How does a binder grip a surface where greasy side chains lie among charged ones? Covering a nonpolar patch releases water and generally pays, but covering a charge costs energy unless a partner replaces the water it loses. Our target, a DUF4279 domain-containing protein from Pseudomonadaceae, poses this problem to a nanobody.

Target sequence: MSNSKSIRLSLRLWGEEINHELITNTLGLKPSLSYERGYVKTLSSGKTTIPKDLGIWVYEKNVESTLEHELDSLLSSLADKQLKNIESVQIAILDIYLGLSDEDSSLTDSYECRIDNASLLRLGNLGIDVRITVS

Starting nanobody: DVQLQESGGGSVQAGGSLTLSCTASGLFFRPYLMGWYRQAPGKERELIATITSGGRTTYKDSVQGRFIITRDNTGDNTKSTVTLQMNRLKPEDTAVYYCNTVDAYDGRRTWGQGTRVTVSS

Backbone model:
């Protein structure tokens, strides 16, 4: 049986004039992906994507312990002063990806994700929305 | 596709008030961020106010305390309405006001057609 259950955290910061160096230095987190407004990707077909209206800064991490522990660690590093002092950030979202394989799409597997009230309060104070994606 | 419909523009004397409204429709999911921008003749479009689906607001310093953005997410989840209450209007507030929404899934922005606000002295 292949291992298919996974949880990935993705902190996504969007803005028209996103300053990825300032964000990186302020948060002390190396981004997994960043680009500025106008970014275009060339597809394998040779066609290009529509230019992005916003830039993005993304920090991603696989959850290797519990979600609660990883959230506590991440949110503690995001002091209110640091994040709210970055004026170019217009949208802040924490994505929680719950990955399932085709074999695990069966109804025999389950797992629990929990976000404690301290983390919810920190997310609210930081202005970070949570988005959960199950695949 | 998302469609935006603005209303509420018009002419008012300095010191007056106007309320702008914007309804986003054609949604599978309520937009994460909605906001108002304005563009005065000969100037660049500028951000005035934003509001998230959770109600968190931001304002440009020049309108702080005079403008109030609110959002109604309590109705049909296929549409969302944002309102800009503009108080103590000044001639400098004369502009075309644009509603905007951002889809944080792919970073695409949708603009309304704009509603004109004229403030006479």
């Amino acid at each position: 049986m292949s291992n298919s259950k996974s949880i990935r955290l993705s902190l996504r910061l969007w803005g028209e004039e996103i300053n990825h160096e300032l964000i990186t230095n302020t948060l002390g987190l190396k981004p997994s992906l960043s680009y500025e407004r106008g970014y275009v990707k060339t597809l394998s077909s040779g066609k290009t994507t529509i230019p992005k209206d916003l830039g993005i800064w993304v920090y991603e991490k696989n959850v290797e312990s519990t979600l609660e522990h990883e959230l506590d660690s991440l949110l503690s590093s995001l002091a209110d002063k640091q994040l709210k002092n970055i004026e170019s950030v217009q949208i802040a979202i924490l994505d929680i990806y719950l990955g399932l394989s085709d074999e695990d799409s069966s109804l025999t597997d389950s797992y629990e994700c929990r976000i404690d009230n301290a983390s919810l309060l920190r997310l609210g104070n930081l202005g970070i929305d949570v988005r959960i994606t199950v695949s | 596709d998302v469609q935006l419909q603005e209303s509420g523009g018009g002419s008012v004397q300095a010191g007056g008030s106007l309320t702008l409204s914007c309804t986003a429709s054609g949604l599978f999911f309520r937009p994460y961020l909605m906001g108002w921008y304005r563009q005065a003749p000969g100037k660049e479009r500028e951000l005035i106010a934003t509001i998230t689906s959770g109600g968190r607001t931001t304002y440009k310093d020049s309108v702080q305390g005079r403008f109030i953005i609110t959002r109604d997410n309590t109705g049909d989840n296929t549409k969302s309405t944002v309102t800009l209450q503009m108080n103590r209007l000044k001639p400098e507030d004369t502009a075309v006001y644009y509603c905007n929404t951002v889809d944080a899934y792919d970073g695409r922005r949708t603009w309304g057609q704009g509603t004109r606000v004229t403030v006479s002295s």

Every structure and binding effect here is a computed estimate that experiments would have to confirm. Residues are numbered sequentially along each chain, without an antibody numbering scheme. All substitutions are in the binder, and each design is compared with the reference, the best design so far, beginning with the starting nanobody.

## Design 1

Q: Does A to T at position 104, with R to E at 109, give a stronger predicted binder than the reference?

A: No, a weaker one. Neither this design nor the start can be placed reliably on the target, so contacts cannot explain these CDR3 substitutions. The start remains the reference.

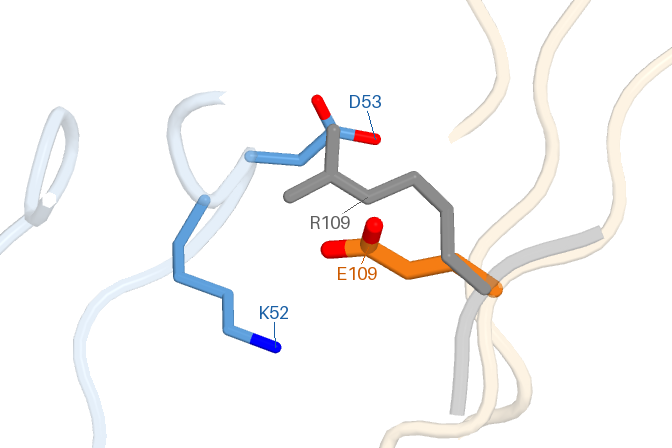
R to E at 109 near target K52 and D53, with the old binder laid onto the new pose; the old side chain is gray, the new one orange and target residues blue. These views use one predicted model apiece and draw its polar contacts as dashes; the text goes by what most predictions agree on, which may be fewer bonds.

## Design 2

Q: Would T to I at position 58, with D to N at 106, improve predicted binding?

A: Yes, greatly. A credible pose now emerges, with I58 in CDR2 resting against target Q90 and N106 in CDR3 grazing target W14. Added nonpolar surface and the removal of a negative charge could both help, but we cannot divide the credit. This becomes the reference.

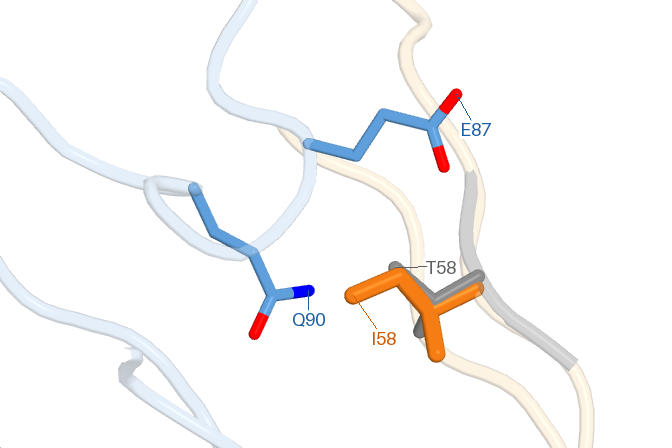
T to I at 58 near target E87 and Q90, with the old binder laid onto the new pose.

## Design 3

Q: Could A to S at position 104, with R to E at 109, weaken the interaction?

A: Yes, it likely weakens it greatly, and the modelled pose becomes uncertain. In the reference, A104 makes a backbone hydrogen bond to target R131. Binder R109 forms a salt bridge with target E16 and hydrogen bonds with target D53, despite lying near the like-charged target R37. Glutamate would face two acids, a plausible source of repulsion. We keep the reference.

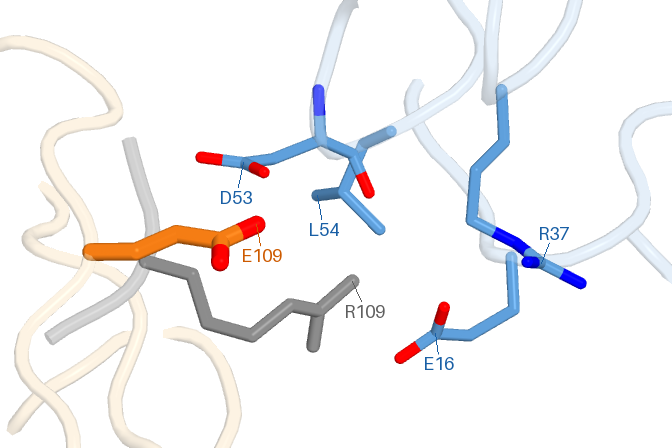
R to E at 109 among target E16, R37, D53 and L54, with the variant laid onto the earlier design's pose.

## Design 4

Q: What happens to binding if we introduce A to G at position 104 and G to I at 107?

A: Predicted binding increases. G107 only skims target W14, D53 and L54, whereas I107 settles against W14, whose broad ring suits a nonpolar partner. Position 104 gives up its backbone hydrogen bond to target R131, but binder Y105 gains one. Both substitutions enter the reference.

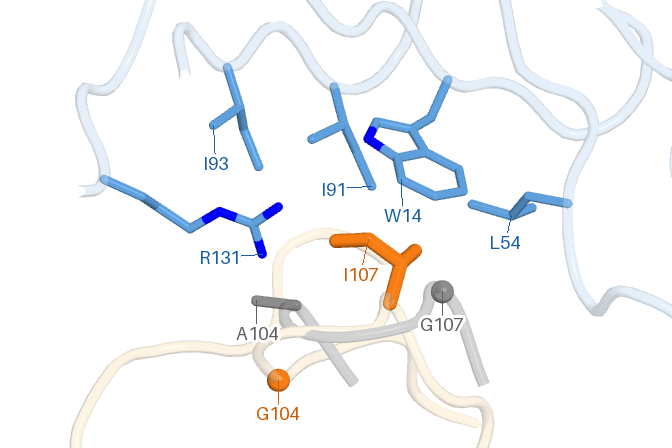
G to I at 107 and A to G at 104, with target W14, L54, I91, I93 and R131.

## Design 5

Q: Is the variant with Y to W at position 105 and I to F at 107 expected to bind more strongly?

A: No, more weakly. F107 reaches target I91 and I93 as well as W14, and binder R108 gains a hydrogen bond to the backbone of target P51. However, W105 loses tyrosine's packing and backbone bond with target R131, and binder R56 loses its bond to the backbone of target V89. These losses may outweigh the wider packing. The reference stands.

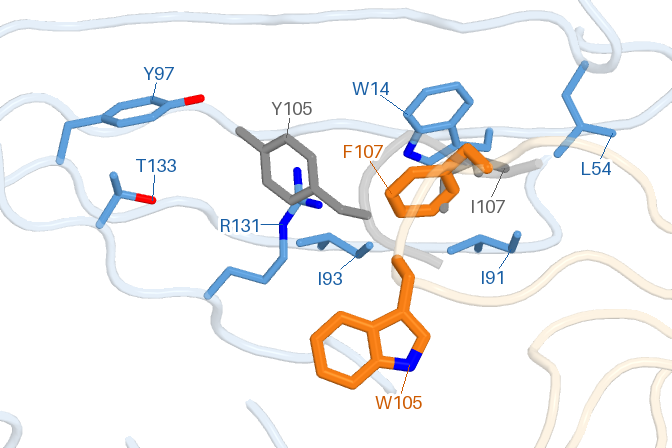
I to F at 107 and Y to W at 105, with target W14, L54, I91, I93, Y97, R131 and T133.

## Design 6

Q: Would Y to F at position 32, with L to Y at 33, be a predicted improvement?

A: No, a large setback. In CDR1, F32 keeps target I91 and I93 and adds D129, while Y33 gains a hydrogen bond to target Q90 but loses L54. Binder R109 trades its packing and backbone bond with target D53 for a salt bridge. These exchanges do not readily explain so large a drop. Neither substitution is kept.

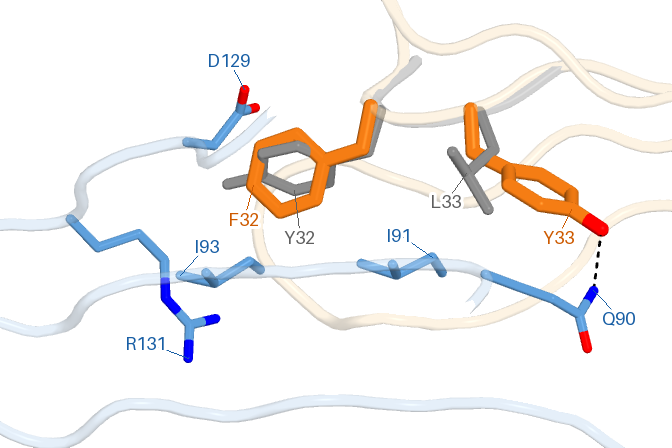
Y to F at 32 and L to Y at 33, with target Q90, I91, I93, D129 and R131 and the old binder laid onto the new pose.

## Design 7

Q: Could Y to Q at position 105, with I to N at 107, loosen the complex?

A: Yes, a much weaker interaction is predicted. Q105 still lies against target R131 but lacks the backbone hydrogen bond, and polar N107 leaves target W14 for L54. A new bond from binder S53 to target D129 apparently cannot compensate. The reference is unchanged.

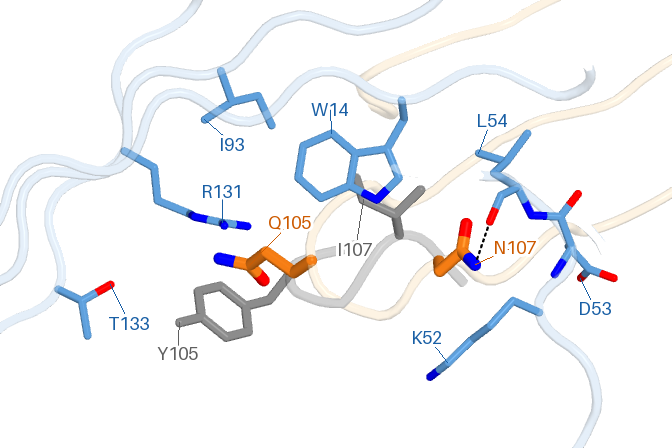
I to N at 107 and Y to Q at 105, with target W14, K52, D53, L54, I93, R131 and T133.

## Design 8

Q: Suppose we introduce Y to I at position 32 and T to N at 50. How does binding respond?

A: It is predicted to increase. I32 keeps tyrosine's contacts with target I91 and I93 and adds D129, and binder G104 gains a backbone hydrogen bond to target R131. There are costs: N50 in CDR2 gives up threonine's packing with target E16 and hydrogen bond to Q90, binder L33 leaves Q90, and binder R109 loses a backbone bond to target D53. A compact, branched side chain may fit the two target isoleucines better, though its effect is not isolated. This is the new reference.

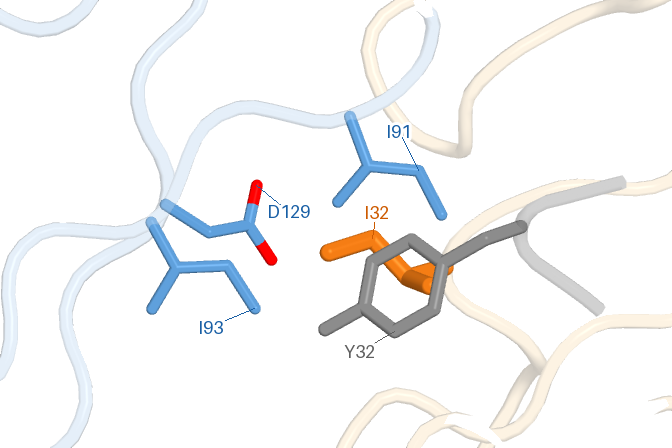
Y to I at 32, with target I91, I93 and D129.

## Design 9

Q: Does G to N at position 104, with Y to F at 105, make a stronger predicted binder?

A: No, a far weaker one. F105 retains the backbone hydrogen bond to target R131, but N104 loses glycine's and hardly reaches that residue. This turn of the loop may have little tolerance for a larger side chain. We keep the reference.

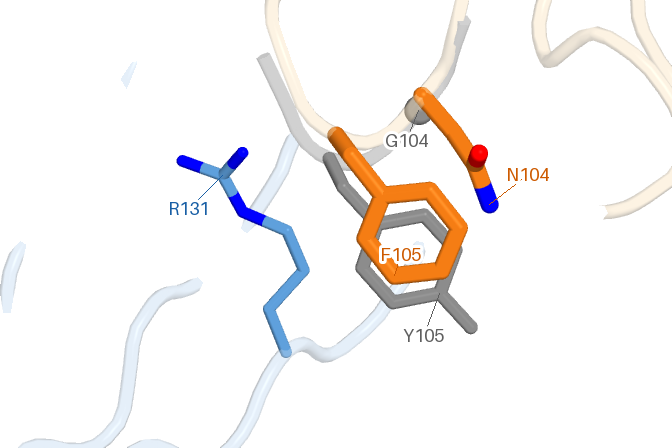
G to N at 104 and Y to F at 105, with target R131.

## Design 10

Q: Would L to W at position 33, with S to G at 53, improve on the reference?

A: No, it is a predicted setback. W33 touches target Q90 in addition to I91, but binder I58 loses Q90, so the large ring may simply displace an existing contact. In CDR2, G53 drops serine's faint contact with target D129. Neither substitution is carried forward.

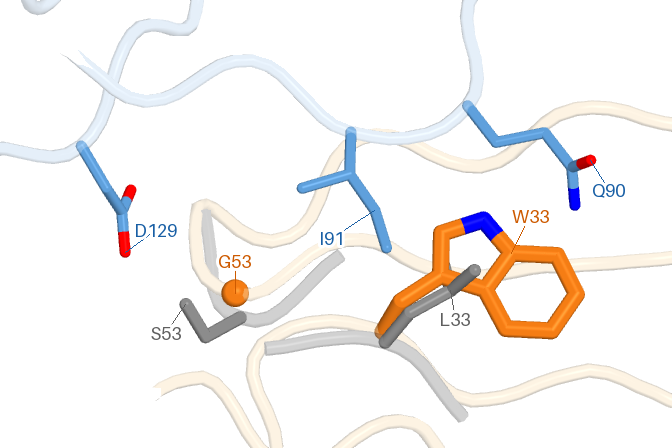
L to W at 33 and S to G at 53, with target Q90, I91 and D129.

## Design 11

Q: Could I to F at position 32, with R to W at 56, weaken binding?

A: Yes, it likely weakens it sharply. R56 in CDR2 hydrogen bonds to the backbone of target K84 and V89; tryptophan lies against target K84 and G127 but makes neither bond. F32 also loses target I93. New contacts from binder Y37 and L47 to target Q90 seem too little in return. The reference stays.

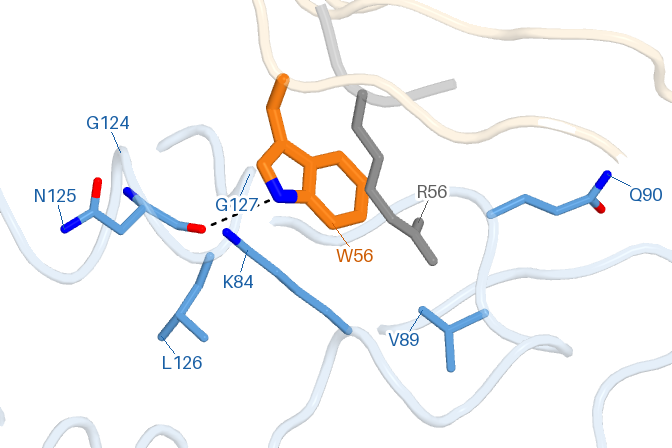
R to W at 56, with target K84, V89, Q90, G124, N125, L126 and G127.

## Design 12

Q: What follows from V to P at position 102 and R to S at 109?

A: Predicted binding falls steeply, and no dependable pose remains. In the reference, V102 sits against target I91, while R109 contacts target D53 and pairs with E16. Serine is too short and lacks the charge to replace that salt bridge, and proline may distort CDR3. The reference holds.

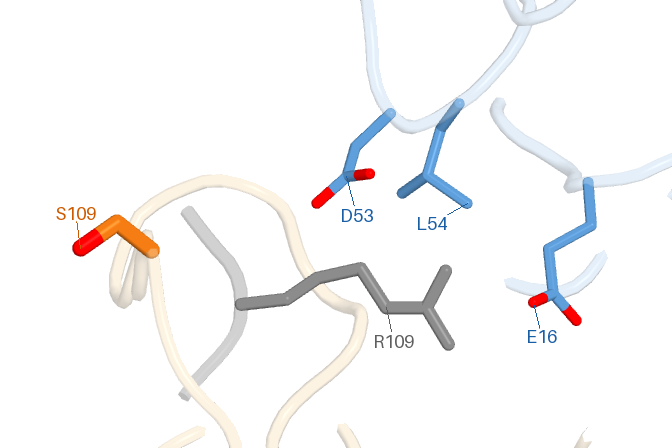
R to S at 109 near target E16, D53 and L54, with the variant laid onto the earlier design's pose.

## Design 13

Q: Is I to N at position 32, with Y to V at 105, expected to bind more strongly?

A: No, much more weakly. N32 gains a hydrogen bond to target D129 but loses I93. V105 keeps its backbone bond to target R131, while binder G104 loses its own. Binder L33 gains target Q90, and binder L47 and N50 gain target E16, yet these additions apparently fall short. We keep the reference.

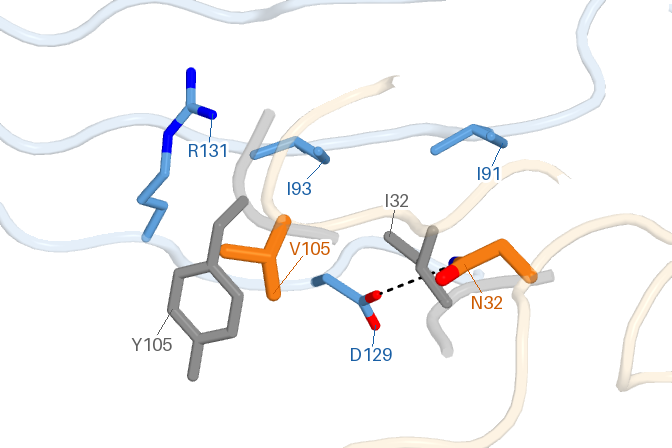
I to N at 32 and Y to V at 105, with target I91, I93, D129 and R131.

## Design 14

Q: Would I to F at position 32, with R to S at 109, be a step forward?

A: No, a large step back is predicted. F32 keeps all of isoleucine's partners, and binder S53 gains a hydrogen bond to target D129. But S109 loses the salt bridge to target E16 and only brushes D53. That is the most visible loss, although the phenylalanine may contribute. The reference is retained.

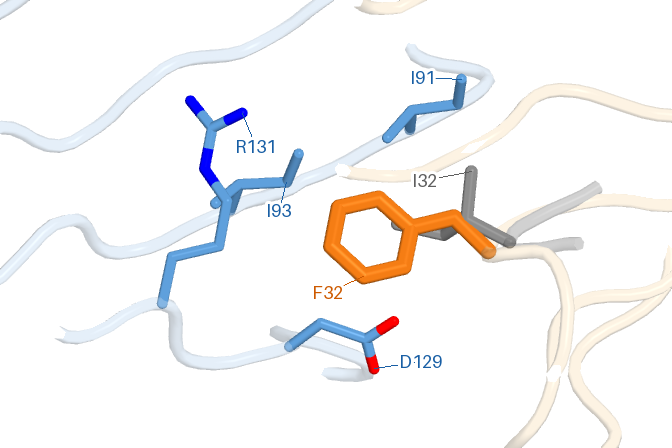
I to F at 32, with target I91, I93, D129 and R131.

## Design 15

Q: Could I to L at position 32, with T to A at 52, weaken the interaction?

A: Yes, it likely does. L32 holds target I91 and I93 but loses D129, while position 52 in CDR2 remains a marginal neighbour of target Q90. Binder L33 and L47 gain contacts, but binder R56 and V102 lose their packing with target K84 and I91, respectively. Side-chain shape may matter even between isomers. The reference stands.

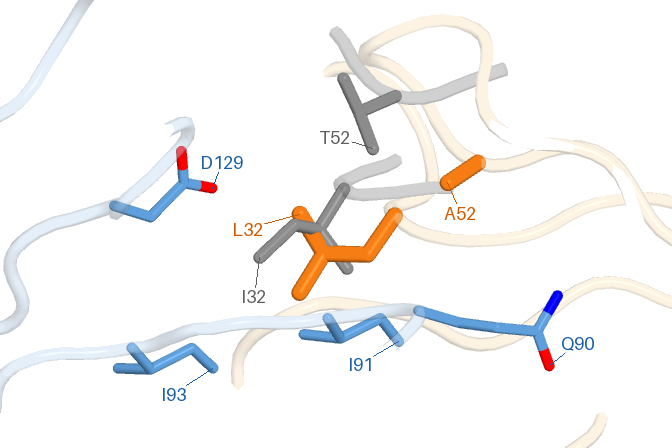
I to L at 32 and T to A at 52, with target Q90, I91, I93 and D129.

## Design 16

Q: What happens with L to P at position 33 and I to V at 107?

A: Predicted binding decreases greatly, and the pose can no longer be trusted. In the reference, L33 meets target I91 and I107 meets target W14. Both substitutions trim these nonpolar side chains, and proline also constrains the backbone, so either could be responsible. Neither is kept.

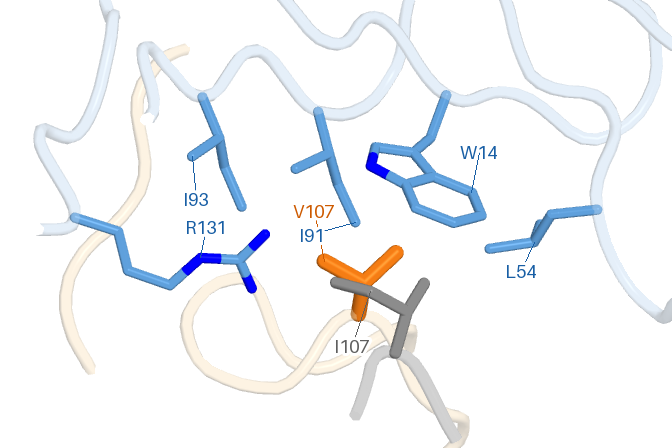
I to V at 107, with target W14, L54, I91, I93 and R131.

## What this target asks of a binder

The best overall is design 8, with a confidently modelled interface and far better predicted binding than the start. It carries Y to I at 32, T to N at 50, T to I at 58, A to G at 104, D to N at 106 and G to I at 107.

Final nanobody: DVQLQESGGGSVQAGGSLTLSCTASGLFFRPILMGWYRQAPGKERELIANITSGGRTIYKDSVQGRFIITRDNTGDNTKSTVTLQMNRLKPEDTAVYYCNTVDGYNIRRTWGQGTRVTVSS

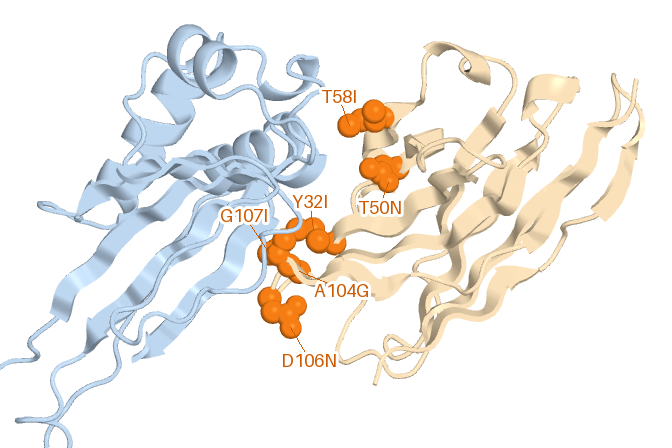
The whole final complex, with the target pale blue, the binder pale orange and side chains that differ from the start as orange spheres.

The predictions favor aliphatic side chains over the target's nonpolar strand residues: binder I32, L33 and V102 on I91, with I32 also covering I93, and binder I107 on W14. Binder I58 adds packing against target Q90.

Around this patch, they favor specific polar partners. Binder R109 pairs with target E16, which also accepts a hydrogen bond from framework Y37. Binder R56 holds the backbone of target K84 and V89, and the backbone of binder G104 and Y105 holds target R131.

Because substitutions come in pairs, the cautions for single positions are inferences. The predictions argue against replacing either arginine, putting larger rings or proline at 33, using asparagine at 32, 104 or 107, and assuming that a similar or bulkier nonpolar residue can stand in for isoleucine at 32 or 107.